Side-chain changes in a minibinder against a bacterial PspA/IM30 family protein

The target is a bacterial PspA/IM30 family protein, possibly a single domain of it, and the starting design is a helical minibinder of 94 residues. All structures and binding outcomes here are computed, and none has been measured.

Target sequence: MSDLDKMRKKVRKLQLRAAIAKMALQDLVEGLPGKWADIQEVAEKTQAVNAELDVAKRELASMKNLG

Starting design: SLEELAGMSPAELAAARERAAQRALRGLALQLLNILRDQIRETKDPGIKRTLRDLLDSSTRAINADPSENELRAIITRMATVLYRADDLEEARQ

Co-folded model of the target and the binder:
């Protein structure tokens, strides 16, 4: 498996994790104010996965331009 | 808008929230369909490729059948689960 293929797989898995985090954020919004205590955890998870995804996307774009 | 929200009854607010939630979940489901199409194109193993095409067909039908919020969550979860495993299964078969 090439390095490019490995990075594509990494980006795809991060996209799936980001989608699930977004669904959890949507569920939190629908449960407010009752679920107020979950806000910090859900926000931190959502931020973390999207930051990791952004880095991976930038790296993938860089690899494609070198090839 | 804030003006529109300020004039709504509790029932109208609940309905607006439900429509907004359905739009967001539907958008997410369509995003996953796009990821699934890319995965099908990139999948070499014919058995895995067929499984992914069957999932695409069933998910598309389910999305077009005016699904509830819970049905949309189930569709999204099923697609994500299969997509997450598909790369690992194909890698193991190489």
């Amino acid at each position: 498996m090439s390095d490019l293929d490995k990075m594509r797989k990494k980006v795809r898995k991060l996209q799936l994790r980001a989608a699930i985090a977004k669904m959890a954020l949507q569920d939190l919004v629908e449960g407010l104010p009752g679920k107020w205590a979950d806000i910090q955890e859900v926000a931190e998870k959502t931020q973390a996965v999207n930051a990791e995804l952004d880095v991976a996307k930038r790296e993938l774009a860089s690899m494609k331009n070198l090839g | 808008s804030l003006e529109e929200l300020a004039g709504m009854s509790p029932a109208e607010l609940a309905a607006a929230r439900e429509r907004a939630a359905q739009r967001a979940l539907r958008g997410l489901a369509l995003q996953l369909l796009n990821i699934l199409r890319d995965q099908i194109r990139e999948t070499k193993d014919p058995g895995i490729k067929r499984t992914l095409r069957d999932l695409l067909d069933s998910s598309t039908r389910a999305i077009n059948a005016d699904p509830s919020e819970n049905e949309l969550r189930a569709i999204i979860t099923r697609m994500a689960t299969v997509l997450y495993r598909a790369d690992d299964l194909e890698e193991a078969r190489q």

The binder lays helices 2 and 4 along a helical stretch of the target. In the middle, binder Leu25, Leu28, Ile35, Ile76, Ala80 and Leu83 cover a nonpolar strip formed by target Leu16, Ala19, Ile20 and Met23. One end of the site is basic: target Arg12 meets binder Gln39 and Glu42, target Lys9 touches binder Asp87, and target Lys13 pairs with binder Asp88. The other end is acidic, with target Asp27 and Glu30 forming salt bridges to binder Arg73, while binder Glu69 sits near the like charge of target Glu30. From here on, residues belong to the binder unless marked as the target's.

The first candidate, R73H/E91Q, is predicted to be deleterious relative to the starting design. Both changes lie on helix 4, where Arg73 rests on target Met23 and bridges the two target acids, and Glu91 only grazes target Met1. The candidate cannot be placed reliably on the target, so its new contacts are unknown. Loss of the arginine's charge may contribute, but the two changes cannot be separated.

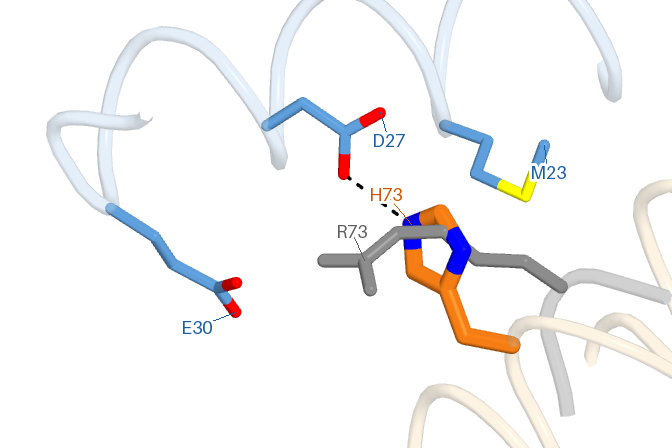
R73H beside target Met23, Asp27 and Glu30, with the old side chain gray, the new one orange and target residues blue. The close-ups each come from a single predicted structure, whose polar contacts are dashed; some don't hold up in repeat predictions, and the text doesn't count them.

A20P/R73T comes out behind the starting design in the prediction. Threonine is too short and too neutral to reproduce the salt bridges of Arg73. Ala20 has no lasting contact with the target, but proline lacks the backbone hydrogen a helix needs and could distort helix 2. Either effect might explain why no dependable binding arrangement emerges.

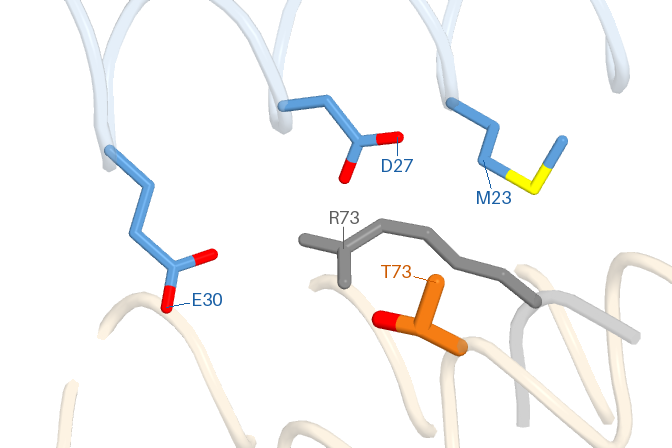
R73T near target Met23, Asp27 and Glu30.

With A80T/Y84M, the modelled interaction gets stronger, and this candidate becomes the current lead. On helix 4, Thr80 keeps the contact that alanine has with target Ile20. Tyr84 only skims target Lys13 and Leu16, whereas Met84 settles against that leucine, and Leu25 gains a contact with target Gln26. A flexible nonpolar side chain plausibly fits the strip better than a rigid ring, although the credit belongs to the pair.

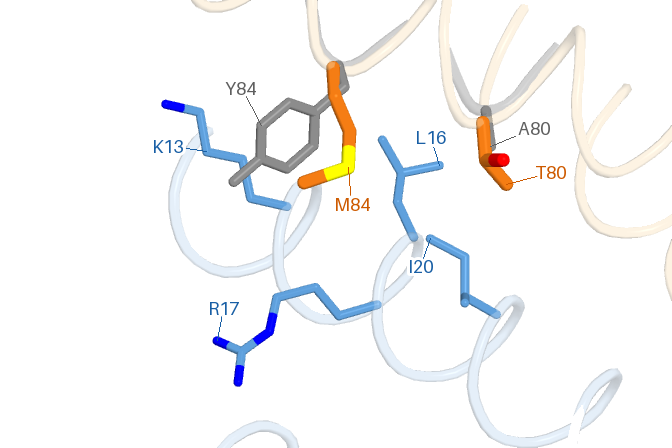
Y84M and A80T with target Lys13, Leu16, Arg17 and Ile20.

Predicted affinity falls with A24S/R73D. Ser24 on helix 2 forms a hydrogen bond to target Gln26, which alanine hardly reaches. Asp73, however, gives up the arginine's packing and salt bridges and puts a negative charge beside target Asp27. Asp88 also loses its bridge to target Lys13. The poorer charge match probably outweighs any benefit from the new hydrogen bond.

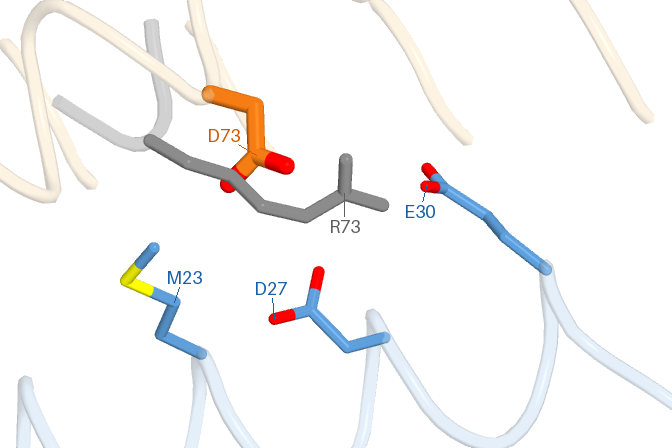
R73D alongside target Met23, Asp27 and Glu30.

T80F/L83W is predicted to be deleterious. Phe80 spreads beyond target Ile20 onto target Leu16 and Arg17, while Trp83 stays on target Leu16 as leucine does. Their neighbours lose out: Met84 leaves target Leu16, and the salt bridges from Asp87 to target Arg12 and from Asp88 to target Lys13 disappear. Two aromatic rings a turn apart may be too bulky for the rest of helix 4 to sit close.

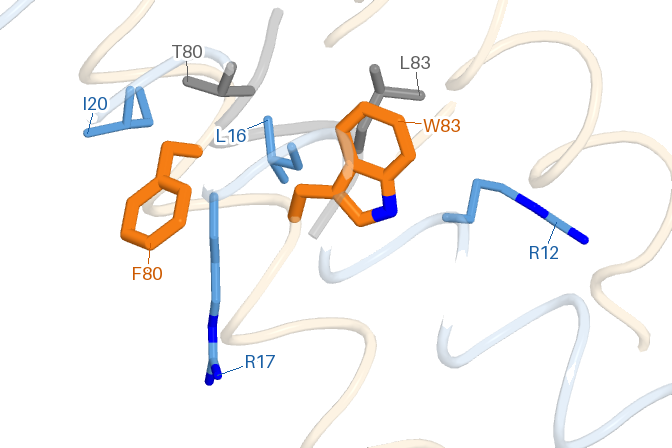
T80F and L83W among target Arg12, Leu16, Arg17 and Ile20.

For I35Q/D87G, the modelled interaction gets weaker. Ile35 on helix 2 lies against target Arg12 and Gln15; glutamine instead hydrogen bonds to that arginine's backbone and touches target Leu16. Gly87 loses both the salt bridge to target Arg12 and the packing against target Lys13, and Gln39 loses its hydrogen bond to target Arg12. The likely cost is a looser hold around this arginine, perhaps compounded by glycine's poor helix propensity.

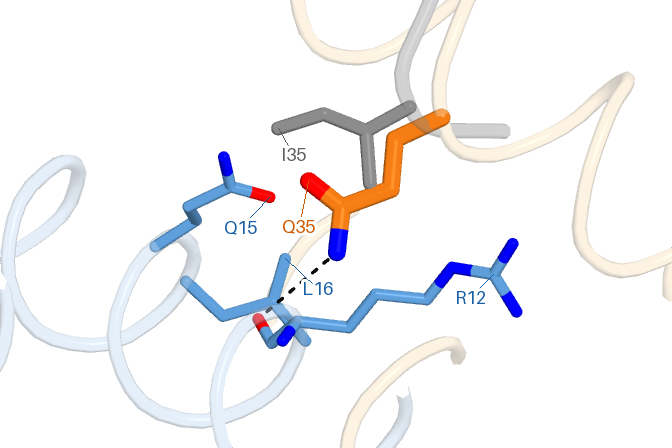
I35Q with target Arg12, Gln15 and Leu16.

D57S is predicted to be neutral and is not carried forward. The position is on helix 3, and neither aspartate nor serine makes a persistent contact with the target, which fits the lack of an effect.

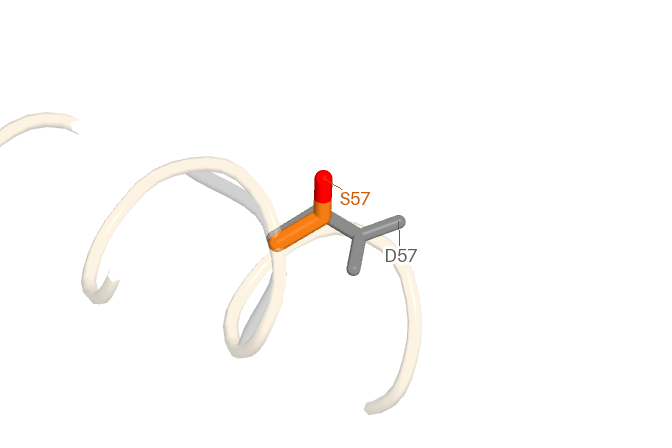
D57S, with no target residue near enough to draw.

Predicted affinity rises with L28I, which joins the current lead. Both isomers sit on helix 2 against target Ala19, Lys22 and Met23, so the partners stay the same, while Ile35 gains a contact with target Leu16. Isoleucine branches closer to the backbone, and that shape may seat the helix more snugly on the nonpolar strip.

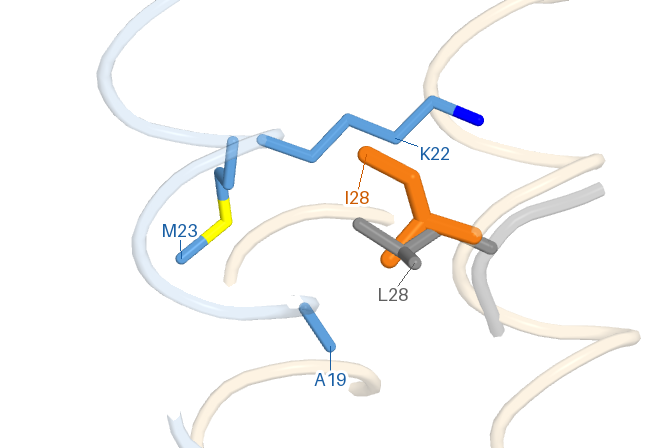
L28I against target Ala19, Lys22 and Met23.

T80I/D87E comes out level with the current lead in the prediction and is set aside. Ile80 touches target Ile20 just as threonine does. The longer Glu87 forms salt bridges with target Lys9, Arg12 and Lys13, where aspartate reaches only the arginine, and Leu25 picks up target Met23. Meanwhile Ile28 loses target Ala19, and Ile35 loses target Arg12 and Leu16. Added charge pairing and lost packing appear to cancel.

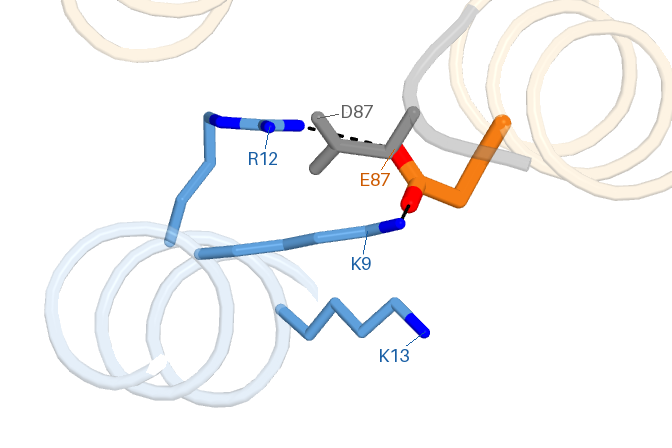
D87E with target Lys9, Arg12 and Lys13.

With R17A/Q39F, predicted affinity falls sharply. The changes lie toward opposite ends of helix 2. Binder Arg17 donates a hydrogen bond to the backbone of target Glu30, which alanine cannot replace. Phe39 still leans on target Arg12 but lacks glutamine's hydrogen bond to it. Ile35 also loses target Leu16, and Glu91 loses target Met1. New salt bridges from Asp87 to target Lys13 and from Glu90 to target Arg12 do not compensate, possibly because helix 2 has lost a polar anchor at each end.

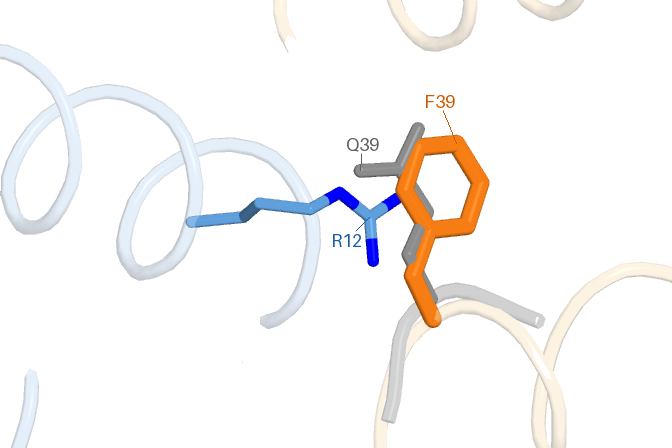
Q39F next to target Arg12.

Q31E/L83M comes out far ahead in the prediction and becomes the current lead. Gln31 on helix 2 has no stable partner, whereas Glu31, similar in size but charged, forms a salt bridge with target Lys22. Met83 keeps leucine's contact with target Leu16. Packing is gained between Glu42 and target Arg8, Thr80 and target Leu16, and Asp87 and target Lys9, although Ile35 leaves target Leu16 and Gln39 loses its hydrogen bond to target Arg12. The new charge pair is an appealing explanation, but methionine's flexibility may also help.

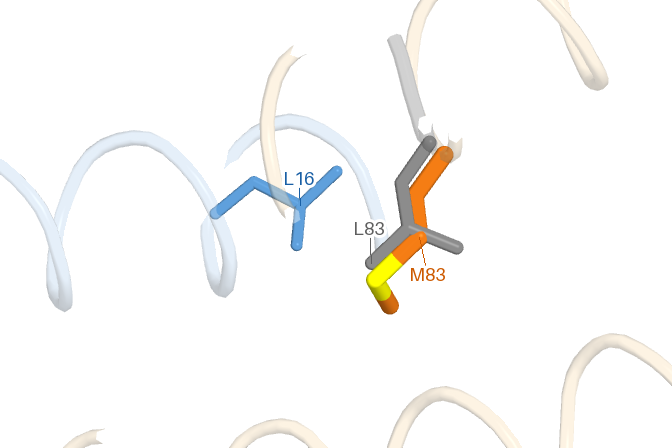
L83M beside target Leu16.

I28L/R73H is predicted to be neutral, so the current lead keeps Ile28 and Arg73. Leu28 touches the same target residues as isoleucine. His73 retains the packing against target Met23 and Asp27 and trades the salt bridges for a hydrogen bond to that aspartate, whose like charge now lies near Glu69. Arginine therefore seems replaceable in this background. The contacts do not explain why undoing L28I carries no apparent cost here.

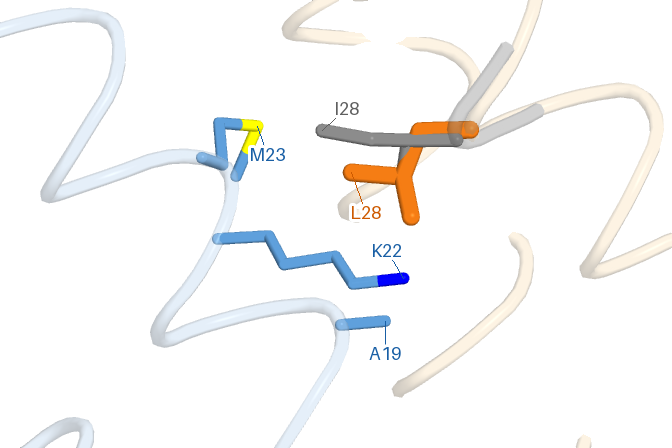
I28L with target Ala19, Lys22 and Met23.

The modelled interaction gets much weaker with I28K/I76L. Lys28 still touches target Ala19 and Lys22 but leaves target Met23, while Leu76 on helix 4 keeps isoleucine's contact with that methionine. The salt bridges from Glu31 to target Lys22 and from Lys44 to target Asp5 vanish, as does the contact of Glu42 with target Arg8. A positive charge on the nonpolar strip, beside a target lysine, is the likelier cause, though neither change is tested alone.

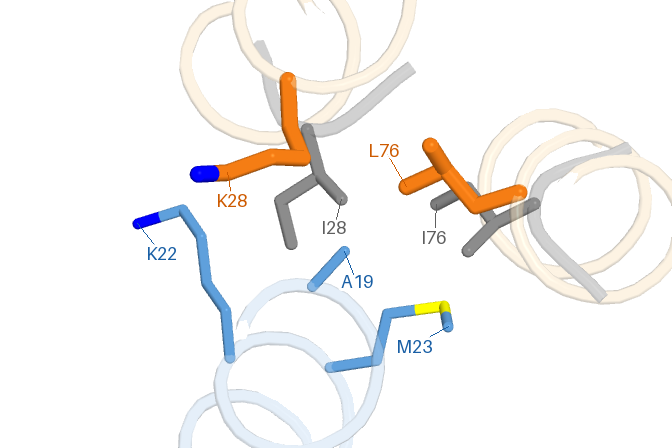
I28K and I76L near target Ala19, Lys22 and Met23.

Q94G leaves predicted affinity about the same and is not kept. The binder's last residue, Gln94, rests against target Met1 and hydrogen bonds to its backbone, and glycine does neither. Contacts between chain ends, which are often mobile, probably contribute little.

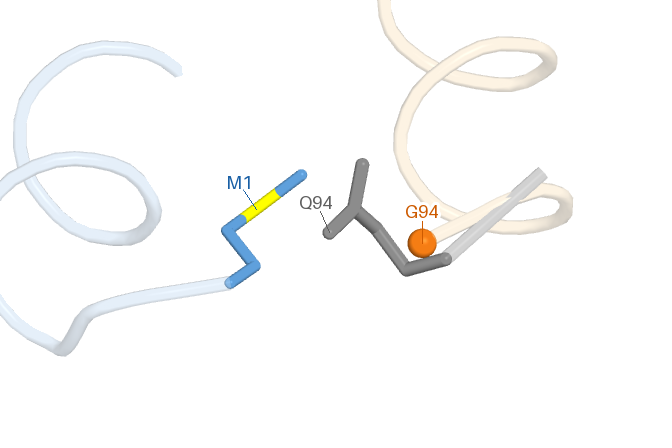
Q94G and target Met1.

D87E/E90L comes out behind in the prediction. Glu87 keeps the salt bridges to target Lys9 and Arg12, while its packing moves from target Lys9 to target Arg12 and Lys13. Leu90, a turn along helix 4, scarcely reaches target Lys9, with which glutamate forms a salt bridge. Met84 gains target Lys13, but Glu42, Lys44 and Thr80 lose target Arg8, Asp5 and Leu16, respectively. Since D87E also appears in a neutral candidate, suspicion falls on removing an acid from the basic end of the site.

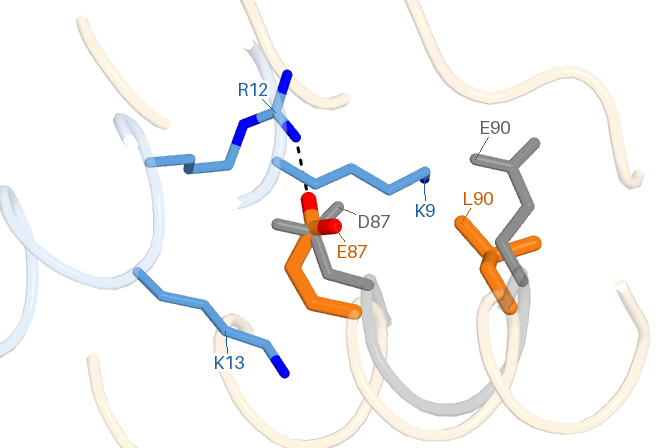
D87E and E90L with target Lys9, Arg12 and Lys13.

K44Y is predicted to be neutral, and the current lead stands. In the loop after helix 2, Lys44 forms a salt bridge with target Asp5, and tyrosine offers a hydrogen bond to the same residue. At this edge of the site, one polar contact seems to serve as well as the other.

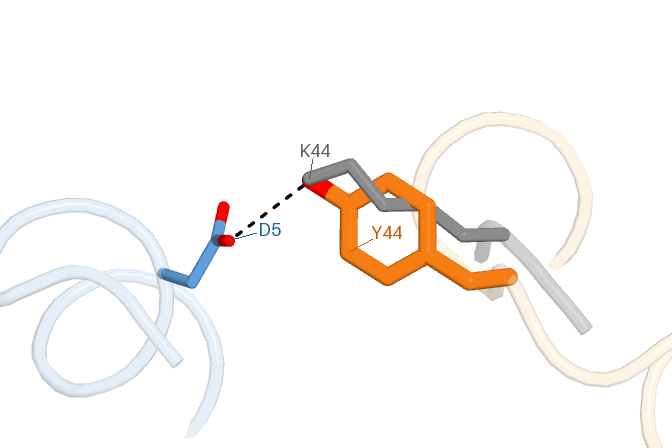
K44Y beside target Asp5.

Predicted affinity falls steeply with A24G. Alanine and glycine both merely brush target Gln26, and Leu25 even gains a contact with target Met23, so the contacts do not account for the result. Glycine makes the backbone more flexible and may destabilize helix 2, which carries much of the interface.

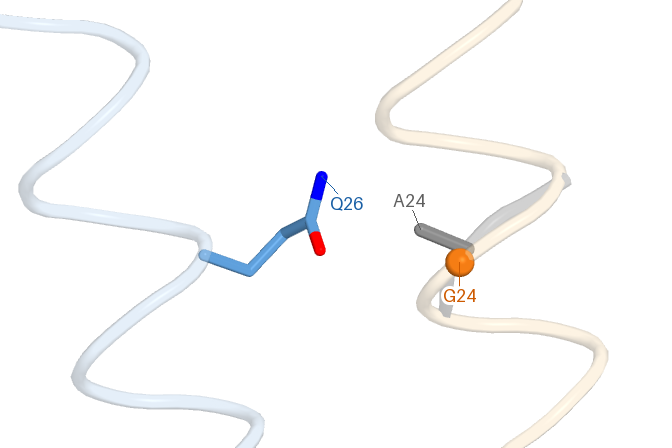
A24G near target Gln26.

A24L/E91G is predicted to be strongly deleterious. Leu24 now reaches target Gln26, Leu25 shifts from that residue to target Met23, and binder Arg17 gains a salt bridge with target Glu30. On helix 4, Glu91 lies against target Met1 and Lys9 and pairs with target Lys13; glycine gives up nearly all of this, and Asp87 loses its bridge to target Lys9. Lost charge pairing and a less stable helix are plausible causes, though the larger residue at position 24 may share the blame.

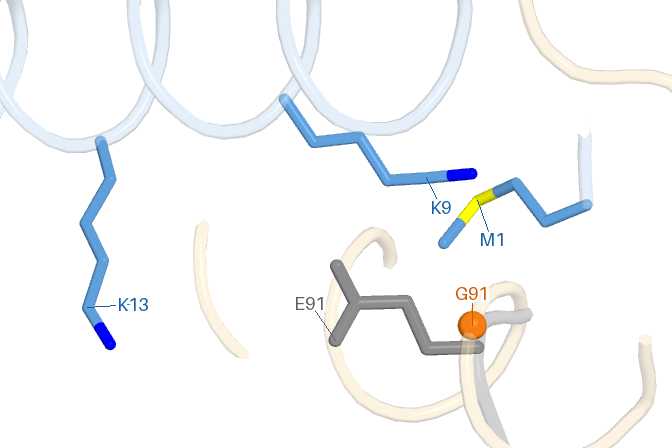
E91G with target Met1, Lys9 and Lys13.

The best design overall carries L28I/Q31E/A80T/L83M/Y84M. It comes out far ahead of the starting design in the prediction, and its interface is modelled with confidence.

Final design: SLEELAGMSPAELAAARERAAQRALRGIALELLNILRDQIRETKDPGIKRTLRDLLDSSTRAINADPSENELRAIITRMTTVMMRADDLEEARQ

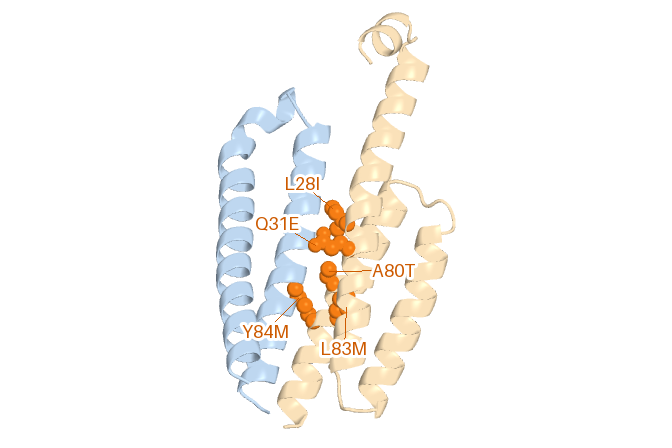
The whole final complex, with the target pale blue, the binder pale orange and side chains that differ from the start as orange spheres.

Against this target, the predictions favor two helices that cover the strip of target Leu16, Ala19, Ile20 and Met23 with moderately sized, mostly nonpolar side chains. Ile28 and Leu32 do this from helix 2, flanked by Leu25 and Ile35, and Ile76, Thr80, Met83 and Met84 do it from helix 4. Of the retained changes, only L28I is shown to help on its own; the others arrive in pairs.

Around the strip, the predictions favor complementary charge: Glu31 for target Lys22, and acids at positions 42, 87, 88, 90 and 91 for target Lys9, Arg12 and Lys13. Position 73 suits a residue that can both lie on target Met23 and bond to target Asp27, either arginine or, in one later background, histidine. Hydrogen bond donors at binder positions 17 and 39 and alanine at 24 appear worth keeping, while positions 44, 57 and 94 tolerate the changes tried.

The features to avoid, mostly inferred from paired changes, are lysine at 28, aspartate or threonine at 73, large aromatics at 80 and 83 together, removal of acids facing the target's basic end, and glycine or proline within the binding helices. In these predictions, an added contact tends to help only when the packing and charge pairs around it largely survive.